# Lecture Notes: Refining a Nanobody Against an HTH DNA-Binding Domain-Containing Protein

The target is an HTH DNA-binding domain-containing protein.

Target sequence: MTNNNADNFYIERAKWLDYVHARRDFTHAEFRVAYFIVSKINPTDDCMWYSVKRIAKETPASLATVEKTIAKLDACRLILIGKRKIGRQTLDTYAFRMPLDAEDQAFKAEKKKRKKTGGRKRRVSKSEIRRVSKNET

Starting nanobody, numbered sequentially from its first residue: QVKLEESGGGLVQAGRSLRLSCAASEHLSSFNYMGWFRQAPGKERESVAVISNNDYIISYADSVKGRFTISRDNAKKTLYLQMNSLKPEDTAVYYCAATRSAGGRFDSWGQGTQVTVSS

Predicted complex (target, then binder):
Amino acid sequence: MTNNNADNFYIERAKWLDYVHARRDFTHAEFRVAYFIVSKINPTDDCMWYSVKRIAKETPASLATVEKTIAKLDACRLILIGKRKIGRQTLDTYAFRMPLDAEDQAFKAEKKKRKKTGGRKRRVSKSEIRRVSKNET
Amino acid sequence: QVKLEESGGGLVQAGRSLRLSCAASEHLSSFNYMGWFRQAPGKERESVAVISNNDYIISYADSVKGRFTISRDNAKKTLYLQMNSLKPEDTAVYYCAATRSAGGRFDSWGQGTQVTVSS
Repeated sequence: MTNNNADNFYIERAKWLDYVHARRDFTHAEFRVAYFIVSKINPTDDCMWYSVKRIAKETPASLATVEKTIAKLDACRLILIGKRKIGRQTLDTYAFRMPLDAEDQAFKAEKKKRKKTGGRKRRVSKSEIRRVSKNET
Repeated sequence: QVKLEESGGGLVQAGRSLRLSCAASEHLSSFNYMGWFRQAPGKERESVAVISNNDYIISYADSVKGRFTISRDNAKKTLYLQMNSLKPEDTAVYYCAATRSAGGRFDSWGQGTQVTVSS
């Protein structure tokens, strides 16, 4: 029996990329950052550990955009963030992960709450969102 | 088929500790990832802690960082969750889960163990 870990890795990475690509809540720059992160994961290590500065250098995204993208991916349960001592340094590690449907729904519900409370920069489309107005406190 | 069986749940006062165990029917090195998930009353199931086979990834939900520790004992085929400084909001059914898949697509689940934290 051959061990299919390498084949499974590439299949699962492709599914992950398709999922993130299809989401409407990632910008083009954020997708390019997400793509870069998972492109540097290999089947042997199942994670990558490039610094945020290195990721920003290798993408057309600012350091701030890279940081926000990583935080967004984590909040969506699309990455796992760990730590590993590599040489003399302790570095953040990143692996891709598909969220449970329930985790994805919880993130979307929380994002709607933030958008409702802080959405002054752009109008919420009346035709799309049935807003539940409440929360006087 | 892999079997996962949780134990160690119970009723505990806030501020106290519990240690959950998950016995696996096969060697833990056969999984890319193992983890603990929980489902509180009226809420959706969520990840609590995930560990990779090679230890490069040990990830926690923000709500449990600094209080919970995931670990494993390969010789005993057992995954652990040490839960310290328990809070009433930690009340949930806790599930052990595992996957052989990259990308953490958890497809093997235990039956769950109840943890209840009283004020």

Every structure and every verdict on binding in these notes was computed; none was measured at the bench.

1. The first candidate carried G104D, in CDR3 of the binder. In the parent, here the starting nanobody, G104 made only slight contact with the target's F96, R97 and M98. The substitution was predicted to make the nanobody bind the target far worse. The model did not settle on a trustworthy placement for D104, so there were no new contacts to read. The added bulk and charge may have been unwelcome, but that is only an inference. The parent was kept.

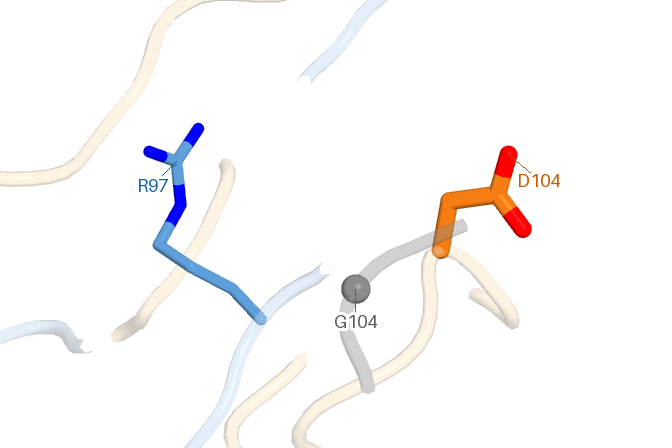
Close-up of G104D, with the old side chain in gray, the new one in orange and the target's R97 in blue. In every panel, a dashed line is a polar contact in that particular model; some don't hold up in repeat predictions, and the text doesn't count them.

2. Next came G103S, one position earlier in CDR3. The parent's G103 shared a backbone-to-backbone H-bond with the target's M98. It was G103S alone that was being evaluated, and the resulting binder was predicted to be far looser than the parent. Again the new residue had no reliable placement. Perhaps even a small side chain was poorly tolerated here, though no contact shows it. The parent stayed unchanged.

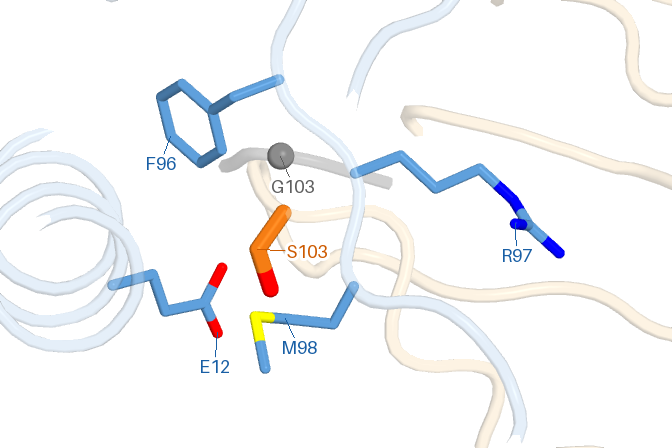
Close-up of G103S, with the target's E12, F96, R97 and M98 drawn.

3. The third candidate tested D55E in CDR2. D55 had no steady contact with the target. The D55E variant bound the target about as well as the parent, probably. E55 had no steady contact either, and it kept the same negative charge, which fits a neutral result. The parent still carried D55.

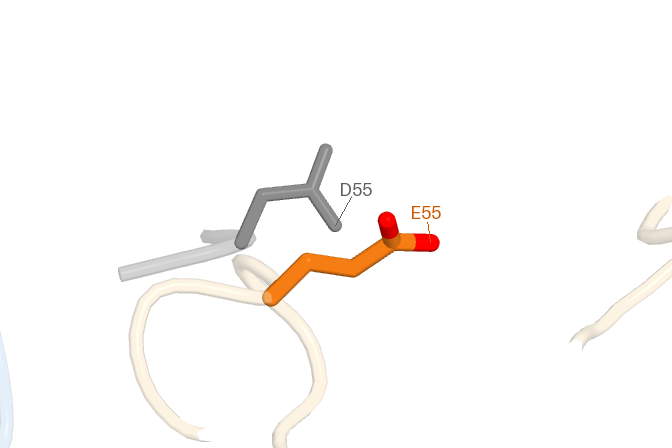
Close-up of D55E, where no target residue is close enough to be drawn.

4. This candidate combined D55E/I57L/A102W/G104A. In the parent, I57 in CDR2 packed on the target's C47, L80, T93, Y94 and A95, while A102 in CDR3 touched F9 and made a backbone H-bond to N8. D55 and G104 contributed little. With these substitutions in place, the parent was predicted to be far outperformed as a binder of the target. W102 now packed on the target's T2, N8, F9, E12, P43 and D46, A104 reached L80, and L57 kept C47, L80 and A95 while adding G82. The whole pose shifted, and Y33 lost its H-bond to D46. The large aromatic surface of W102 is a plausible contributor, but the candidate does not separate its effect from those of I57L and G104A; D55E had looked neutral alone. All four substitutions were carried forward.

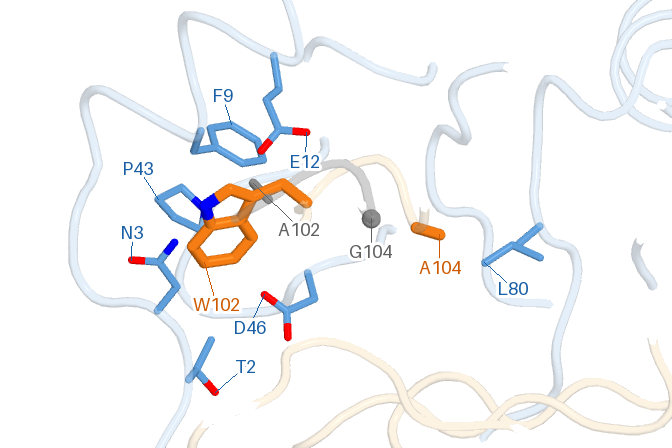
Close-up of A102W and G104A, with the target's T2, N3, F9, E12, P43, D46 and L80 drawn.

5. Y33F followed, in CDR1. In the new parent, Y33 packed on the target's L80. Taken on its own, Y33F appeared to favor binding, by a plain margin in the predictions. F33 packed on L80, A95 and D46, although the pose shifted and N54 lost its H-bond to the backbone of D45. Removing a polar hydroxyl probably suited the nonpolar surface of L80 and A95. F33 joined the parent.

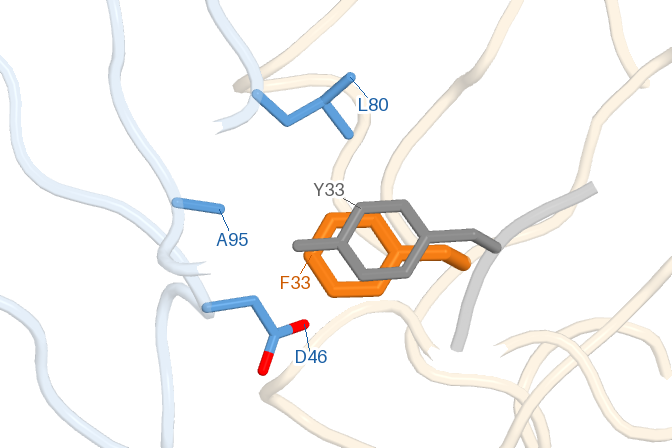
Close-up of Y33F, with the target's D46, L80 and A95 drawn.

6. The next substitution was N53R, in CDR2, where N53 came only marginally close to the target's D46. It was predicted to make the nanobody bind the target better, again by a plain margin. R53 formed a salt bridge with D46 and an H-bond to the backbone of P43, while N32 in CDR1 gained an H-bond to D46. A positive side chain facing an acidic residue is the likely reason. R53 was carried forward.

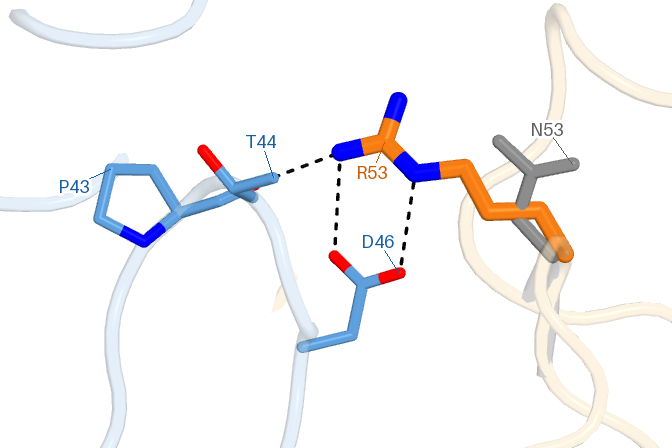
Close-up of N53R, with the old binder laid onto the new pose and the target's P43, T44 and D46 drawn.

7. This candidate joined F33L/Y56M/I58G/S101K. In the parent, F33 packed on the target's L80 and A95; Y56 packed on D45, W49 and R84, with an H-bond to R84 and a backbone H-bond to T93; I58 paired backbone to backbone with K83; and S101 H-bonded to E12. It was this set that was being evaluated, and the resulting binder was predicted to be far looser than the parent. L33 kept only L80, M56 kept packing only on R84, G58 lost the pairing with K83, and K101 touched E12 without the H-bond. Lost aromatic surface at 33 and 56 may have contributed, but no single substitution can be blamed. The parent was kept.

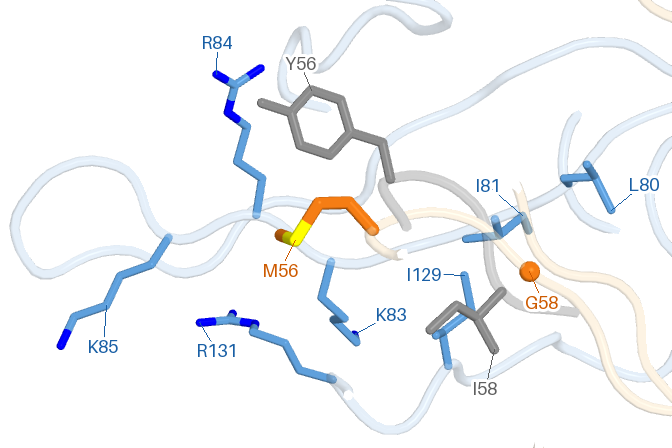
Close-up of Y56M and I58G, with the old binder laid onto the new pose and the target's L80, I81, K83, R84, K85, I129 and R131 drawn.

8. Y56H then tested CDR2 position 56 alone, starting from the same Y56 contacts with D45, W49, R84 and T93. The Y56H variant bound the target worse, probably. H56 kept R84 and the backbone H-bond to T93 but lost D45 and W49; elsewhere, W102 lost its H-bonds to D46 and the backbone of P43. The smaller ring likely covered less of the target. Y56 remained.

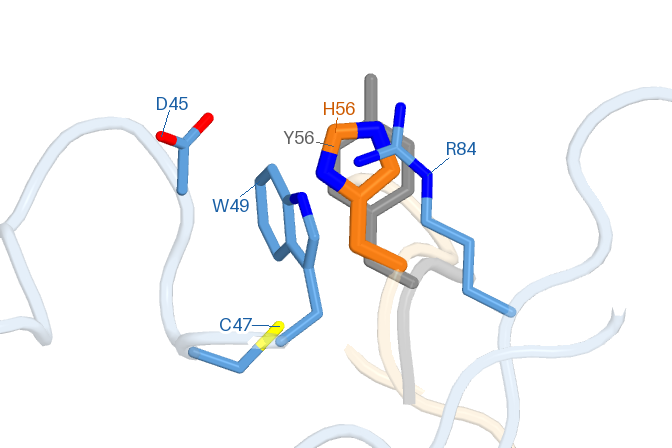
Close-up of Y56H, with the target's D45, C47, W49 and R84 drawn.

9. L57V trimmed the CDR2 side chain that packed on the target's C47, L80, G82, T93, Y94 and A95. With L57V in place, the parent was predicted to remain the better binder by a wide margin. V57 kept only C47 and L80, and the pose shifted. The shorter side chain probably filled this nonpolar patch less well. L57 remained.

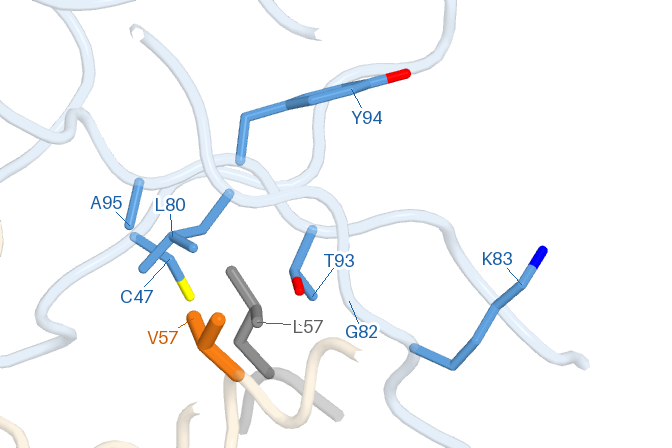
Close-up of L57V, with the target's C47, L80, G82, K83, T93, Y94 and A95 drawn.

10. L57K placed a long, charged side chain at the same site, facing the same six target residues. Taken on its own, L57K appeared to disfavor binding strongly, according to the predictions. K57 had no dependable placement, so its contacts explain nothing directly; a positive charge amid largely nonpolar neighbors is a reasonable suspicion. The parent was unchanged.

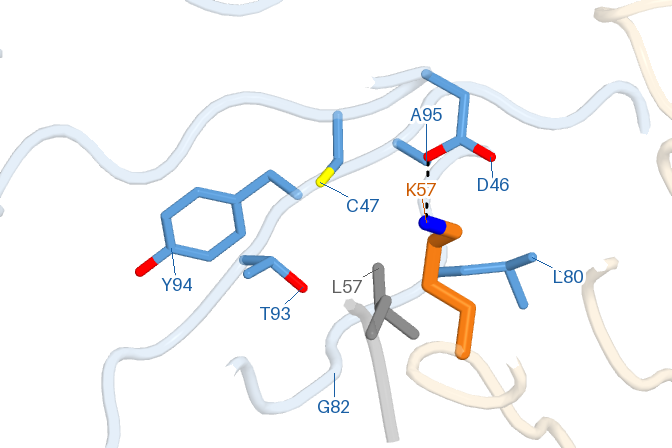
Close-up of L57K, with the target's D46, C47, L80, G82, T93, Y94 and A95 drawn.

11. The next candidate combined F33L/R53Y/Y56L/G103N. The parent's F33 packed on the target's L80 and A95, R53 held D46 and the backbone of P43, Y56 covered D45, W49 and R84, and G103 made backbone H-bonds to E12 and M98. Together the substitutions were predicted to make the nanobody bind the target far worse. None of the four new residues was placed with confidence, so the contacts cannot apportion the loss. The parent was kept.

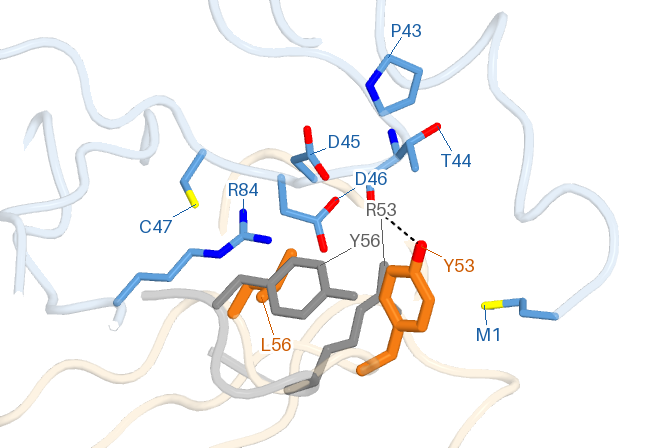
Close-up of Y56L and R53Y, with the target's M1, P43, T44, D45, D46, C47 and R84 drawn.

12. This candidate carried N32Y/F33Y/V50W/R105M. In the parent, N32 H-bonded to the target's D46, F33 packed on L80 and A95, V50 lay near L80, and R105 in CDR3 formed a salt bridge with D101 while packing on M98 and A102. It was this combination that was being evaluated, and the resulting binder was predicted to be far looser than the parent. No new side chain had a credible placement. Methionine cannot replace arginine's charge opposite D101, but that was only one of four changes. The parent stood.

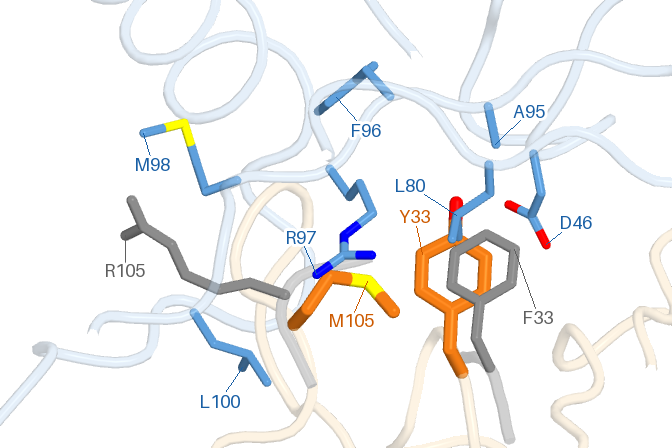
Close-up of R105M and F33Y, with the target's D46, L80, A95, F96, R97, M98 and L100 drawn.

13. F33W/Y56F/R105K/F106M came next. F33, Y56 and R105 had the contacts already described, and F106 in CDR3 packed on the target's E103. The combined variant bound the target far worse, probably. W33 kept L80 and A95, and K105 kept the salt bridge with D101, but F56 retained only R84 and M106 had no steady contact. The pose also shifted, and I58 lost its pairing with K83. Losing the hydroxyl at 56 may have mattered, but the effects cannot be separated. The parent was kept.

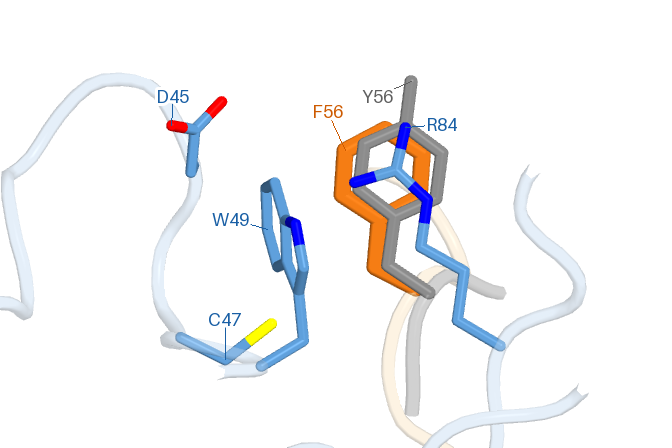
Close-up of Y56F, with the target's D45, C47, W49 and R84 drawn.

14. Y56K returned to position 56 alone, where Y56 met D45, W49, R84 and T93. With Y56K in place, the parent was predicted to remain the better binder. K56 kept the packing and the backbone H-bond to T93 and gained a salt bridge with D45, but it sat near the like charge of R84. That repulsion may have offset the gain. W102 also lost its H-bonds to D46 and the backbone of P43. Y56 remained.

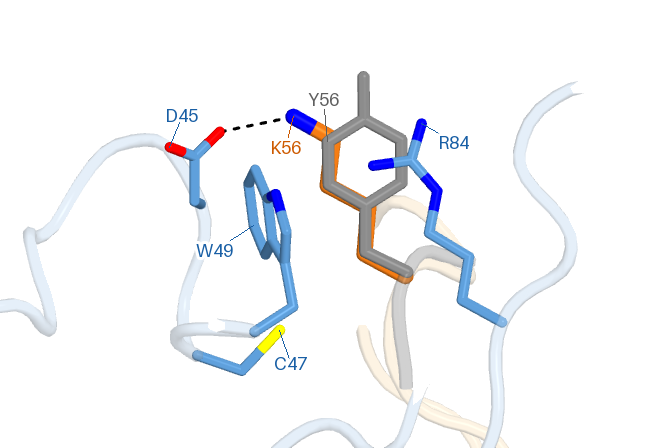
Close-up of Y56K, with the target's D45, C47, W49 and R84 drawn.

15. Y56E reversed the charge at that position, again replacing the tyrosine that met D45, W49, R84 and T93. Taken on its own, Y56E appeared to disfavor binding strongly, according to the predictions. E56 formed a salt bridge with R84 but sat near the like charge of D45, and its packing on W49 was gone. As with lysine, one favorable charge pairing came with one unfavorable neighbor. The parent was kept.

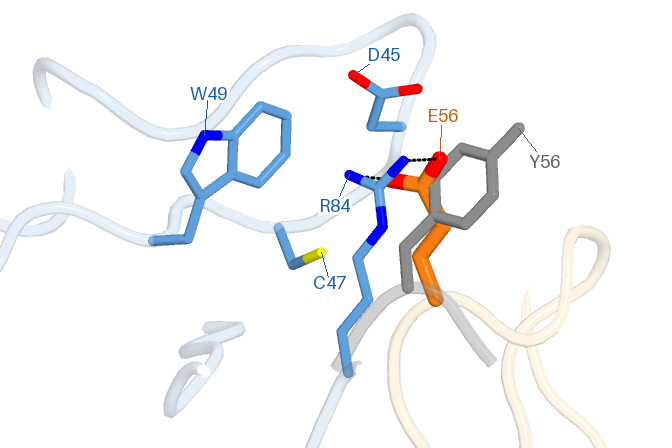
Close-up of Y56E, with the target's D45, C47, W49 and R84 drawn.

The best design was therefore the parent reached with N53R. It carries Y33F/N53R/D55E/I57L/A102W/G104A relative to the start and is predicted to bind far better than the starting nanobody.

Final sequence: QVKLEESGGGLVQAGRSLRLSCAASEHLSSFNFMGWFRQAPGKERESVAVISRNEYLISYADSVKGRFTISRDNAKKTLYLQMNSLKPEDTAVYYCAATRSWGARFDSWGQGTQVTVSS

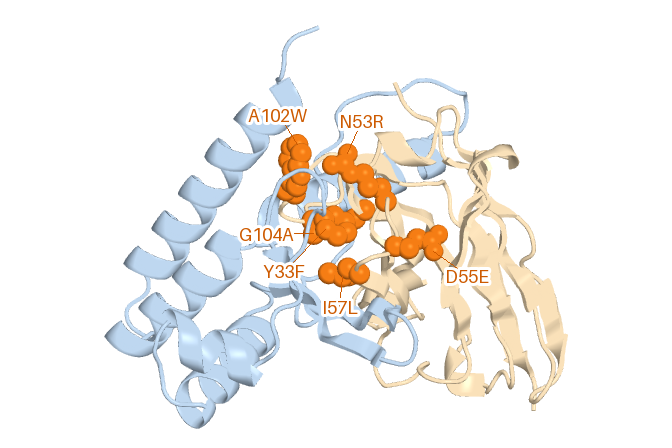
The whole final complex, with the target in pale blue, the binder in pale orange and the side chains that differ from the start as orange spheres.

What does this target want from a binder? The predictions favor a nonpolar core flanked by matched polar and charged contacts. At the core, position 57 calls for leucine against the target's C47, L80, T93, Y94 and A95; shortening it to valine or charging it with lysine was costly. Position 33 favors phenylalanine over tyrosine against L80 and A95, while leucine and tryptophan there appeared only in losing combinations.

Around that core, position 53 favors arginine, which can pair with the target's D46. Position 56 favors tyrosine, which combines aromatic surface with a polar group between D45 and R84. Histidine, lysine and glutamate each fared worse there, so a full charge at 56 is best avoided.

In CDR3, tryptophan at 102 makes broad contacts and alanine at 104 touches L80, but both arrived in one combination, so their separate value is unproven. Aspartate at 104 is best avoided, at least in the starting context. Glycine at 103 looks worth keeping, since serine was costly alone. Arginine at 105 pairs with D101, though its replacements were tested only alongside other changes.